A phenylalanine on one helix of the target, an Apea-like HEPN domain-containing protein from Xanthomonadaceae, lay at the heart of the site addressed by a 66-residue minibinder.

Target sequence: MNVEHHTALKLLMAFSRIEFALKQIPEFVNGAVGNTPDTQWSAFYVHVRWNIQSQLNQEDKDLLLGTGPNDPPPMKMQVSAQHRIEFVDAPLGNGPEGDRLIDAARRVRNNLVHGGKEHARQQRYPGHDDRLARAAINVMFLAMASHPEVSQLAFYD

Starting binder: MSEKEKLLKETVKVIIKFDGVSKEKGEKAYERFLEYLKENGISIDEPASYLLDIFMDILEEVQKEN

This is the structural model for those sequences.
């Protein structure tokens, strides 16, 4: 992705804050005692999907969900047949729109963090990737605000 | 206050905390944000993410002030 540094940092920090909060809530964390915790995103989606769906503007939704074959959603990072990282076009599934919007925002963060380019999808126009990152940031802010305990823990004293 | 206005306000609080802005500057930015909406005829019923983009721009300007 070709994103301004301060926007990239903001996206990464928003995800860092929300995942830290989620890992502190038993409903939203996976892991055995003594092991590295993992975030249970699907449990969190139940609490926030309606607010994300209802309050994200249409431009941000179109960026995140994609509008067709020439404007697909963010690429999925996966393990290839050669056991290497690859980025592929993949649908966001058939779940609720709010869940798909969060899944898309998580793909944006993964693509930024892991140096994943949407290489087969060059930046469609100047500033596209910045707008995509801003849309993902908005999803994270709305998600944090939609759950009082997550909001509190994301900004621990 | 509507559920939408409530969510907008909570999200503004999240952004203020996220940016590490003082309560005073955060409140100043929110007041200017409401004035901007009124002056430009922008409804509080617009999608929150659109309104929040406006708020974040105003918050950035307030942070540059001493």
């Amino acid at each position: 992705m070709n994103v301004e540094h301060h926007t990239a940092l903001k996206l990464l920090m928003a995800f860092s804050r929300i995942e830290f909060a989620l890992k502190q809530i038993p409903e939203f964390v996976n892991g055995a005692v003594g092991n590295t915790p993992d975030t249970q995103w699907s449990a969190f989606y139940v609490h926030v999907r309606w607010n994300i769906q209802s309050q994200l503007n249409q431009e941000d939704k179109d960026l995140l969900l994609g509008t067709g074959p020439n404007d697909p959603p963010p690429m999925k990072m996966q393990v290839s047949a050669q056991h290497r990282i690859e980025f592929v076009d993949a649908p966001l599934g058939n779940g609720p729109e709010g869940d798909r919007l969060i899944d898309a925002a998580r793909r944006v963060r993964n693509n930024l963090v892991h140096g994943g380019k949407e290489h087969a999808r060059q930046q469609r126009y100047p500033g596209h990737d910045d707008r995509l990152a801003r849309a993902a940031i908005n999803v994270m802010f709305l998600a944090m605000a939609s759950h009082p305990e997550v909001s509190q823990l994301a900004f621990y004293d | 206050m509507s559920e939408k206005e409530k969510l907008l306000k909570e999200t503004v609080k999240v952004i203020i905390k996220f940016d590490g802005v003082s309560k005073e500057k955060g409140e100043k930015a929110y007041e200017r944000f409401l004035e901007y909406l009124k002056e430009n005829g922008i409804s509080i019923d617009e999608p929150a993410s659109y309104l929040l983009d406006i708020f974040m721009d105003i918050l950035e300007e307030v942070q540059k002030e001493n």

That phenylalanine, F141, belonged to a nonpolar patch with L142, M144, A145 and F155, covered by the binder's first helix. The binder's third helix met the target's more polar Q55, N57 and N138. Every structure and outcome described here was computed, not measured. Each trial placed substitutions in the template, the best design up to that point, and was compared with it.

## Trial 1: positions 7, 48 and 50

L7P/A48S/Y50R scored far below the template. No reliable pose emerged. Binder L7 had rested against target N51, Q55 and A145, and proline may have distorted its helix, although the other substitutions could have contributed.

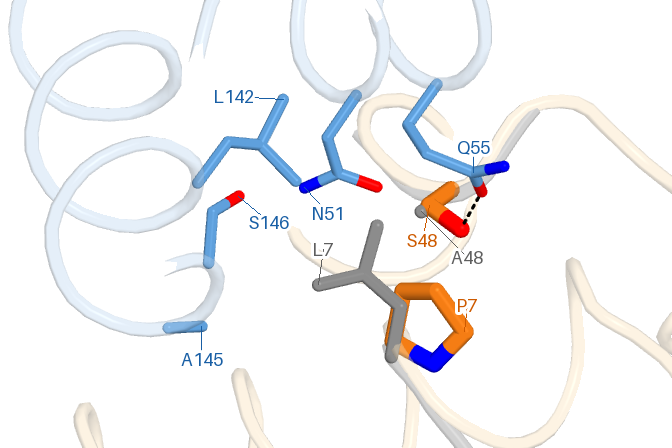
L7P and A48S near target N51, Q55 and A145, with old side chains gray, new ones orange and target residues blue. The close-ups each come from a single predicted structure, whose polar contacts are dashed; some don't hold up in repeat predictions, and the text doesn't count them.

## Trial 2: positions 14 and 48

V14I/A48K was predicted to be very harmful. The binder could not be placed with confidence. Its V14 had touched target M144, A145 and F155, while its A48 had hydrogen-bonded to target Q55 through the backbone. Either larger side chain might have disturbed the fit.

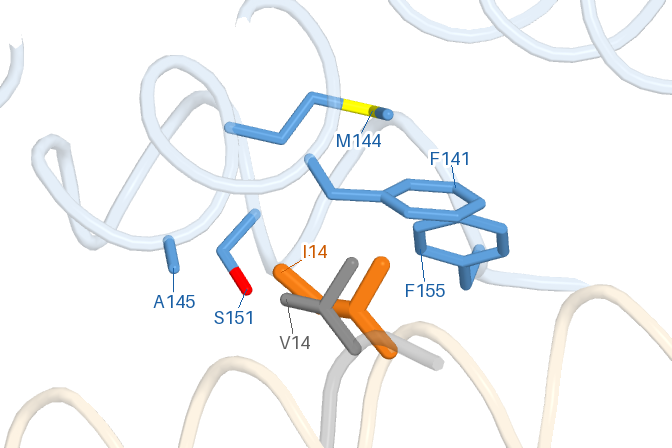
V14I beside target M144, A145 and F155.

## Trial 3: positions 4, 7 and 50

With K4P/L7F/Y50E, the modelled interaction got weaker. Binder F7 extended leucine's contacts to target L142 and S146, and binder E50 hydrogen-bonded to target N57. These gains apparently did not offset the losses: binder P4 gave up lysine's contact with target Q55, and binder D53 lost its hydrogen bond to target N138.

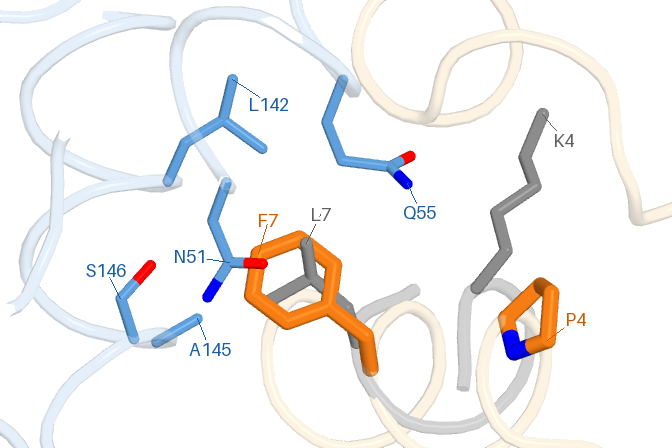
L7F and K4P near target N51, Q55 and L142.

## Trial 4: positions 4, 15 and 18

K4E/I15V/F18L underperformed badly in silico. Binder I15 and F18 had both leaned on target F141, so shrinking them together may have loosened the packing. With no dependable pose, that could not be separated from the charge reversal at binder position 4.

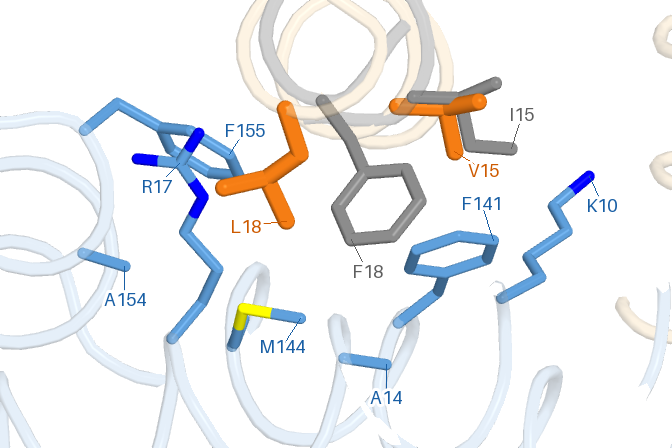
F18L and I15V laid onto the earlier pose, near target R17, F141 and F155.

## Trial 5: positions 4, 7 and 14

K4P/L7F/V14I made the modelled interaction much weaker. Binder F7 added target L142 and binder I14 added target S151, while binder K4's contact with Q55 and T11's with L142 disappeared. These modest changes did not explain so large a drop.

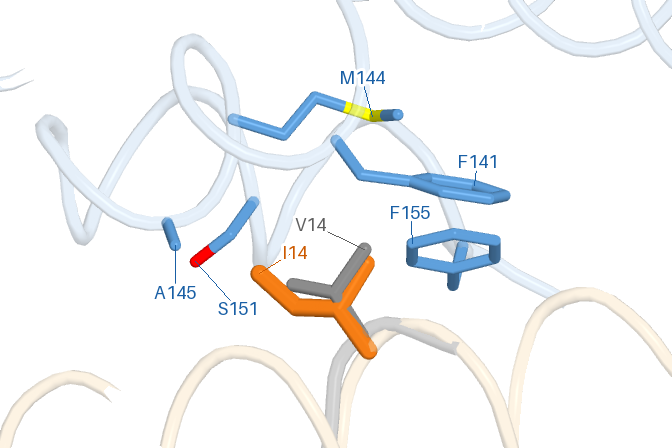
V14I among target M144, A145, S151 and F155.

## Trial 6: positions 18 and 19

F18Q/D19Y fell far below the template's score. Both new residues hydrogen-bonded to target K10, but binder Q18 lost phenylalanine's contact with target R17. It also set a polar amide against target M13, A14, F141 and F155, where shedding water was probably costly.

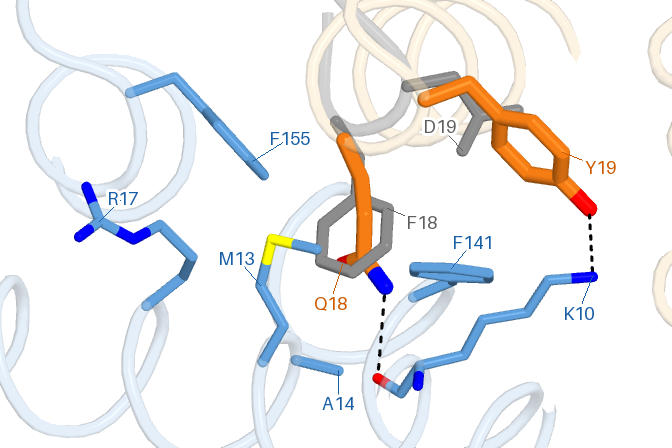
F18Q and D19Y near target K10, M13 and F141.

## Trial 7: positions 4 and 11

The predictions marked K4R/T11N as highly harmful. The binder's placement became uncertain. Its T11 had lain against target F141, L142 and A145, and asparagine, lacking threonine's methyl group, may have suited them poorly. The arginine's effect was not isolated.

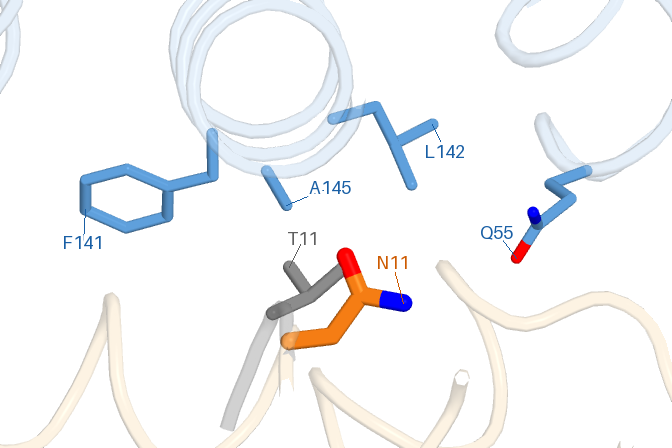
T11N facing target F141, L142 and A145.

## Trial 8: positions 10, 11 and 15

E10V/T11D/I15D scored far lower than the template. No trustworthy pose was found. Binder T11 and I15 had both packed against target F141, and aspartates there would presumably have buried negative charge against a nonpolar surface.

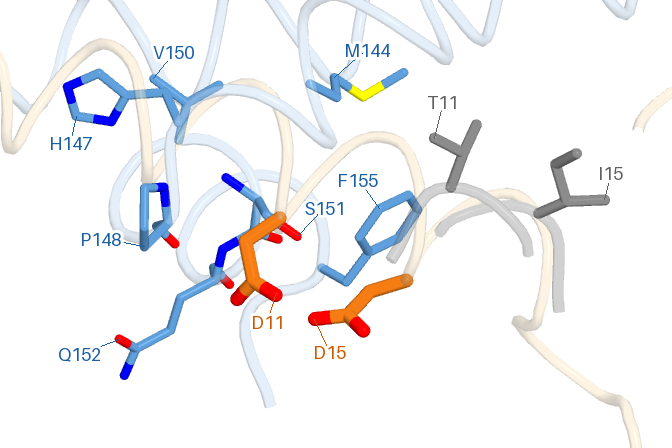
T11D and I15D laid onto the earlier pose, with target M144, S151 and F155 drawn.

## Trial 9: positions 49 and 53

In silico, S49F/D53G greatly underperformed. Binder S49 had hydrogen-bonded to target Q55 and N57, and binder D53 to target N138. Neither replacement offered a hydrogen-bonding side chain, and glycine tends to loosen helices, which may explain why no convincing pose remained.

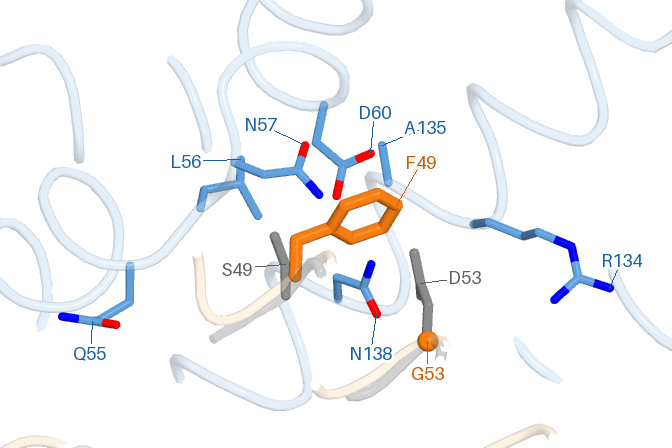
S49F and D53G laid onto the earlier pose, near target Q55, N57 and N138.

## Trial 10: positions 11, 18 and 47

T11M/F18L/P47S was predicted to do severe harm. The pose was again unresolved. A long methionine may have crowded binder position 11 against target F141, and serine removed the rigid proline beside target N57. F18L had also appeared in trial 4, but never alone.

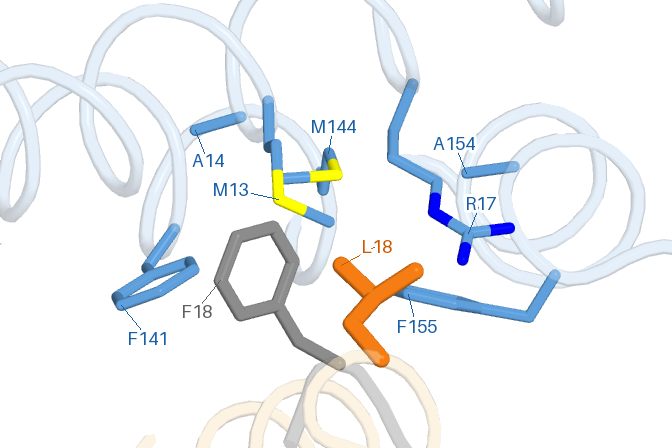
F18L laid onto the earlier pose, near target M13, F141 and F155.

## Trial 11: positions 7 and 53

With L7F/D53N, the modelled interaction got stronger, and this design became the template. Binder F7 kept leucine's contacts and added target L142 and S146. Binder N53 preserved the hydrogen bond to target N138 while removing a negative charge near target D60. Broader packing and less repulsion were both plausible causes; L7F had not been enough in trials 3 and 5, where K4P accompanied it.

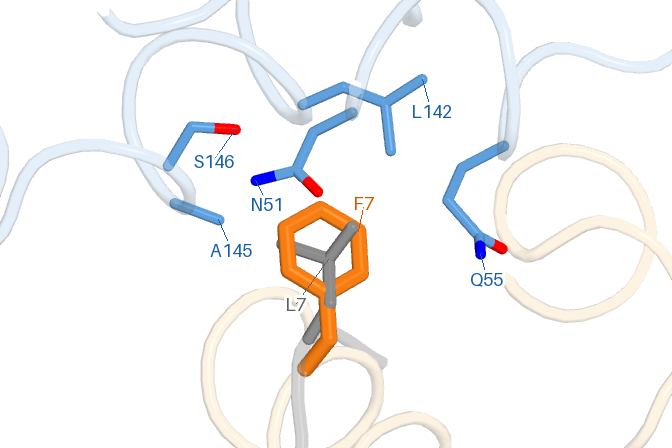
L7F against target Q55, L142, A145 and S146.

## Trial 12: positions 9, 18 and 52

K9L/F18V/L52I outperformed the template in silico and replaced it. Binder V18 stayed on target M13, A14, F141 and F155 but no longer reached K10 or R17, and binder D19 formed a salt bridge with target K10. Binder I52 and V14 now met target F141, while L9 had no lasting target contact. An aromatic ring was evidently dispensable at position 18, though the gain could not be assigned to valine.

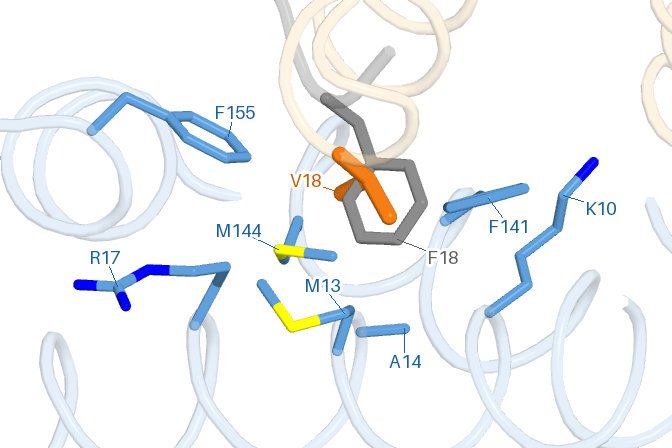
F18V near target M13, A14, F141 and F155.

## Trial 13: positions 10, 12 and 14

E10I/V12A/V14I scored above the template, and all three substitutions were carried forward. Binder V14 had touched target F141 and M144; I14 also reached A145, S151, A154 and F155. Binder I10 stayed on target A145 but lost glutamate's hydrogen bond to S151, and binder A12 stayed clear of the target. Fuller packing may have helped, but V14I had fared poorly in trials 2 and 5, so any benefit seemed to depend on the surrounding sequence.

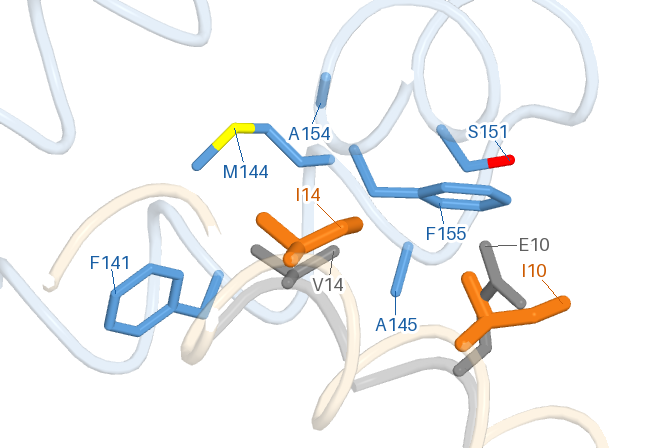
V14I and E10I near target A145, S151, A154 and F155.

## Trial 14: positions 14 and 15

I14L/I15F weakened the modelled interaction. Binder L14 lost target S151. Binder F15 reached target I137, but binder T11 and M56 both came away from target F141, suggesting that the new ring displaced its neighbors.

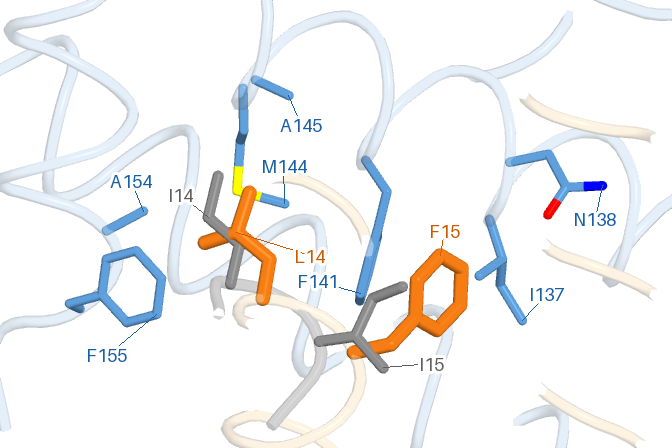
I14L and I15F near target I137, F141 and M144.

## Trial 15: positions 4, 14 and 50

K4I/I14T/Y50F underperformed by a wide margin in silico. No credible pose was obtained. Isoleucine could not reproduce the side-chain hydrogen bonding open to binder K4 at target Q55, and threonine brought a hydroxyl to the nonpolar patch under binder I14. Either could have mattered.

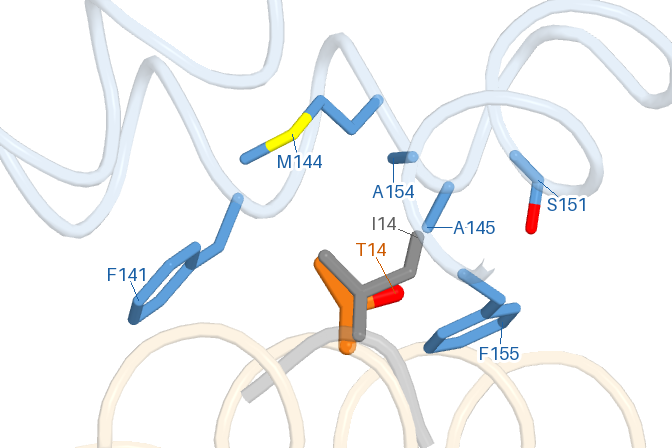
I14T facing target F141, M144 and F155.

## Trial 16: positions 17 and 46

After K17E/E46S, the modelled interaction was far weaker. Binder K17 had formed a salt bridge with target D157 despite lying near the positive target R17. Glutamate paired with R17 instead, and binder position 46 still only grazed target Q55. The D157 pairing may have been the more valuable, but the contacts left the size of the loss unexplained.

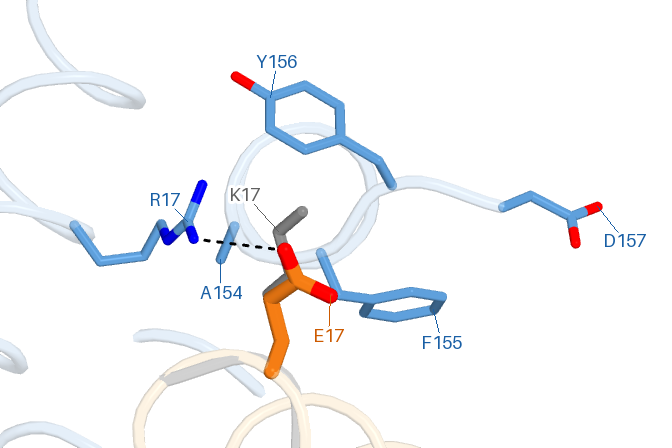
K17E near target R17, F155 and D157.

## Trial 17: positions 4 and 10

K4N/I10F scored far beneath the template. The binder had no well-defined placement. The shorter asparagine may have fallen short of target Q55, or the phenylalanine may have been too bulky beside target A145.

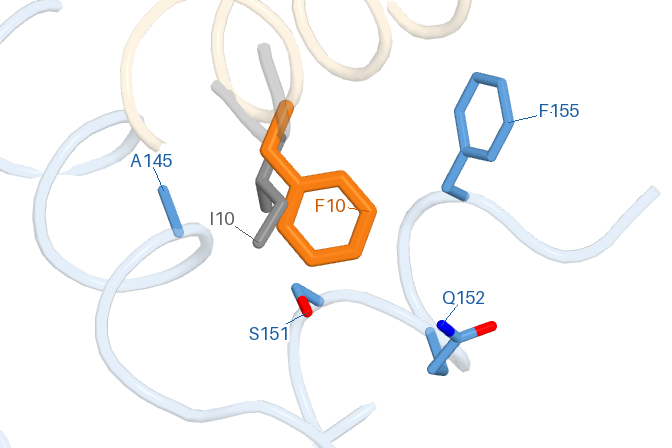
I10F near target A145, S151 and F155.

## Trial 18: positions 14, 17 and 49

I14F/K17L/S49N was predicted to be very harmful. Without a reliable pose, the cause remained open. Phenylalanine may have overfilled the space around binder I14, leucine could not pair with target D157, and asparagine may have upset binder S49's hydrogen bonds to target N57.

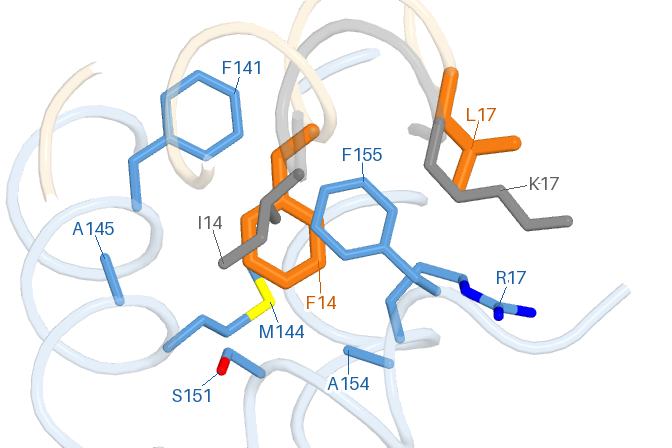
I14F and K17L near target M144, F155 and D157.

## What the target wanted

The best design came from trial 13 and carried L7F/K9L/E10I/V12A/V14I/F18V/L52I/D53N. It scored far above the starting binder, with a confidently predicted interface.

Final binder: MSEKEKFLLITAKIIIKVDGVSKEKGEKAYERFLEYLKENGISIDEPASYLINIFMDILEEVQKEN

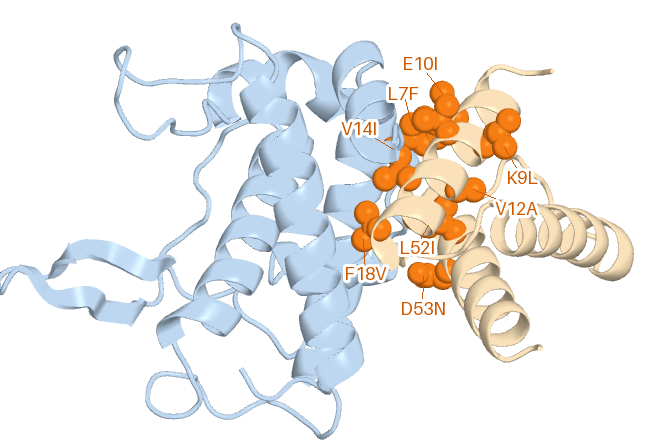
The final complex, with the target pale blue, the binder pale orange and side chains that differ from the start as orange spheres.

Because substitutions came in groups, the preferences for single positions remained inferences. The predictions favored a closely fitted, largely nonpolar first helix: binder F7 over target L142 and A145, I10 on A145, I14 between F141 and F155, and the compact, branched T11, I15 and V18 around F141.

At the edges, they favored polar partners: binder K4 for target Q55, K17 for D157 and D19 for K10. On the third helix, they favored small A48 and S49 hydrogen-bonding with target Q55 and, for S49, N57, together with neutral N53 bonded to target N138 near the acidic D60.

The predictions disfavored designs with proline in the first helix, charges or amides against the F141 patch, aromatic rings at binder positions 10, 14 or 15, larger residues at 48 or 49, or a replacement for either binder K4 or K17.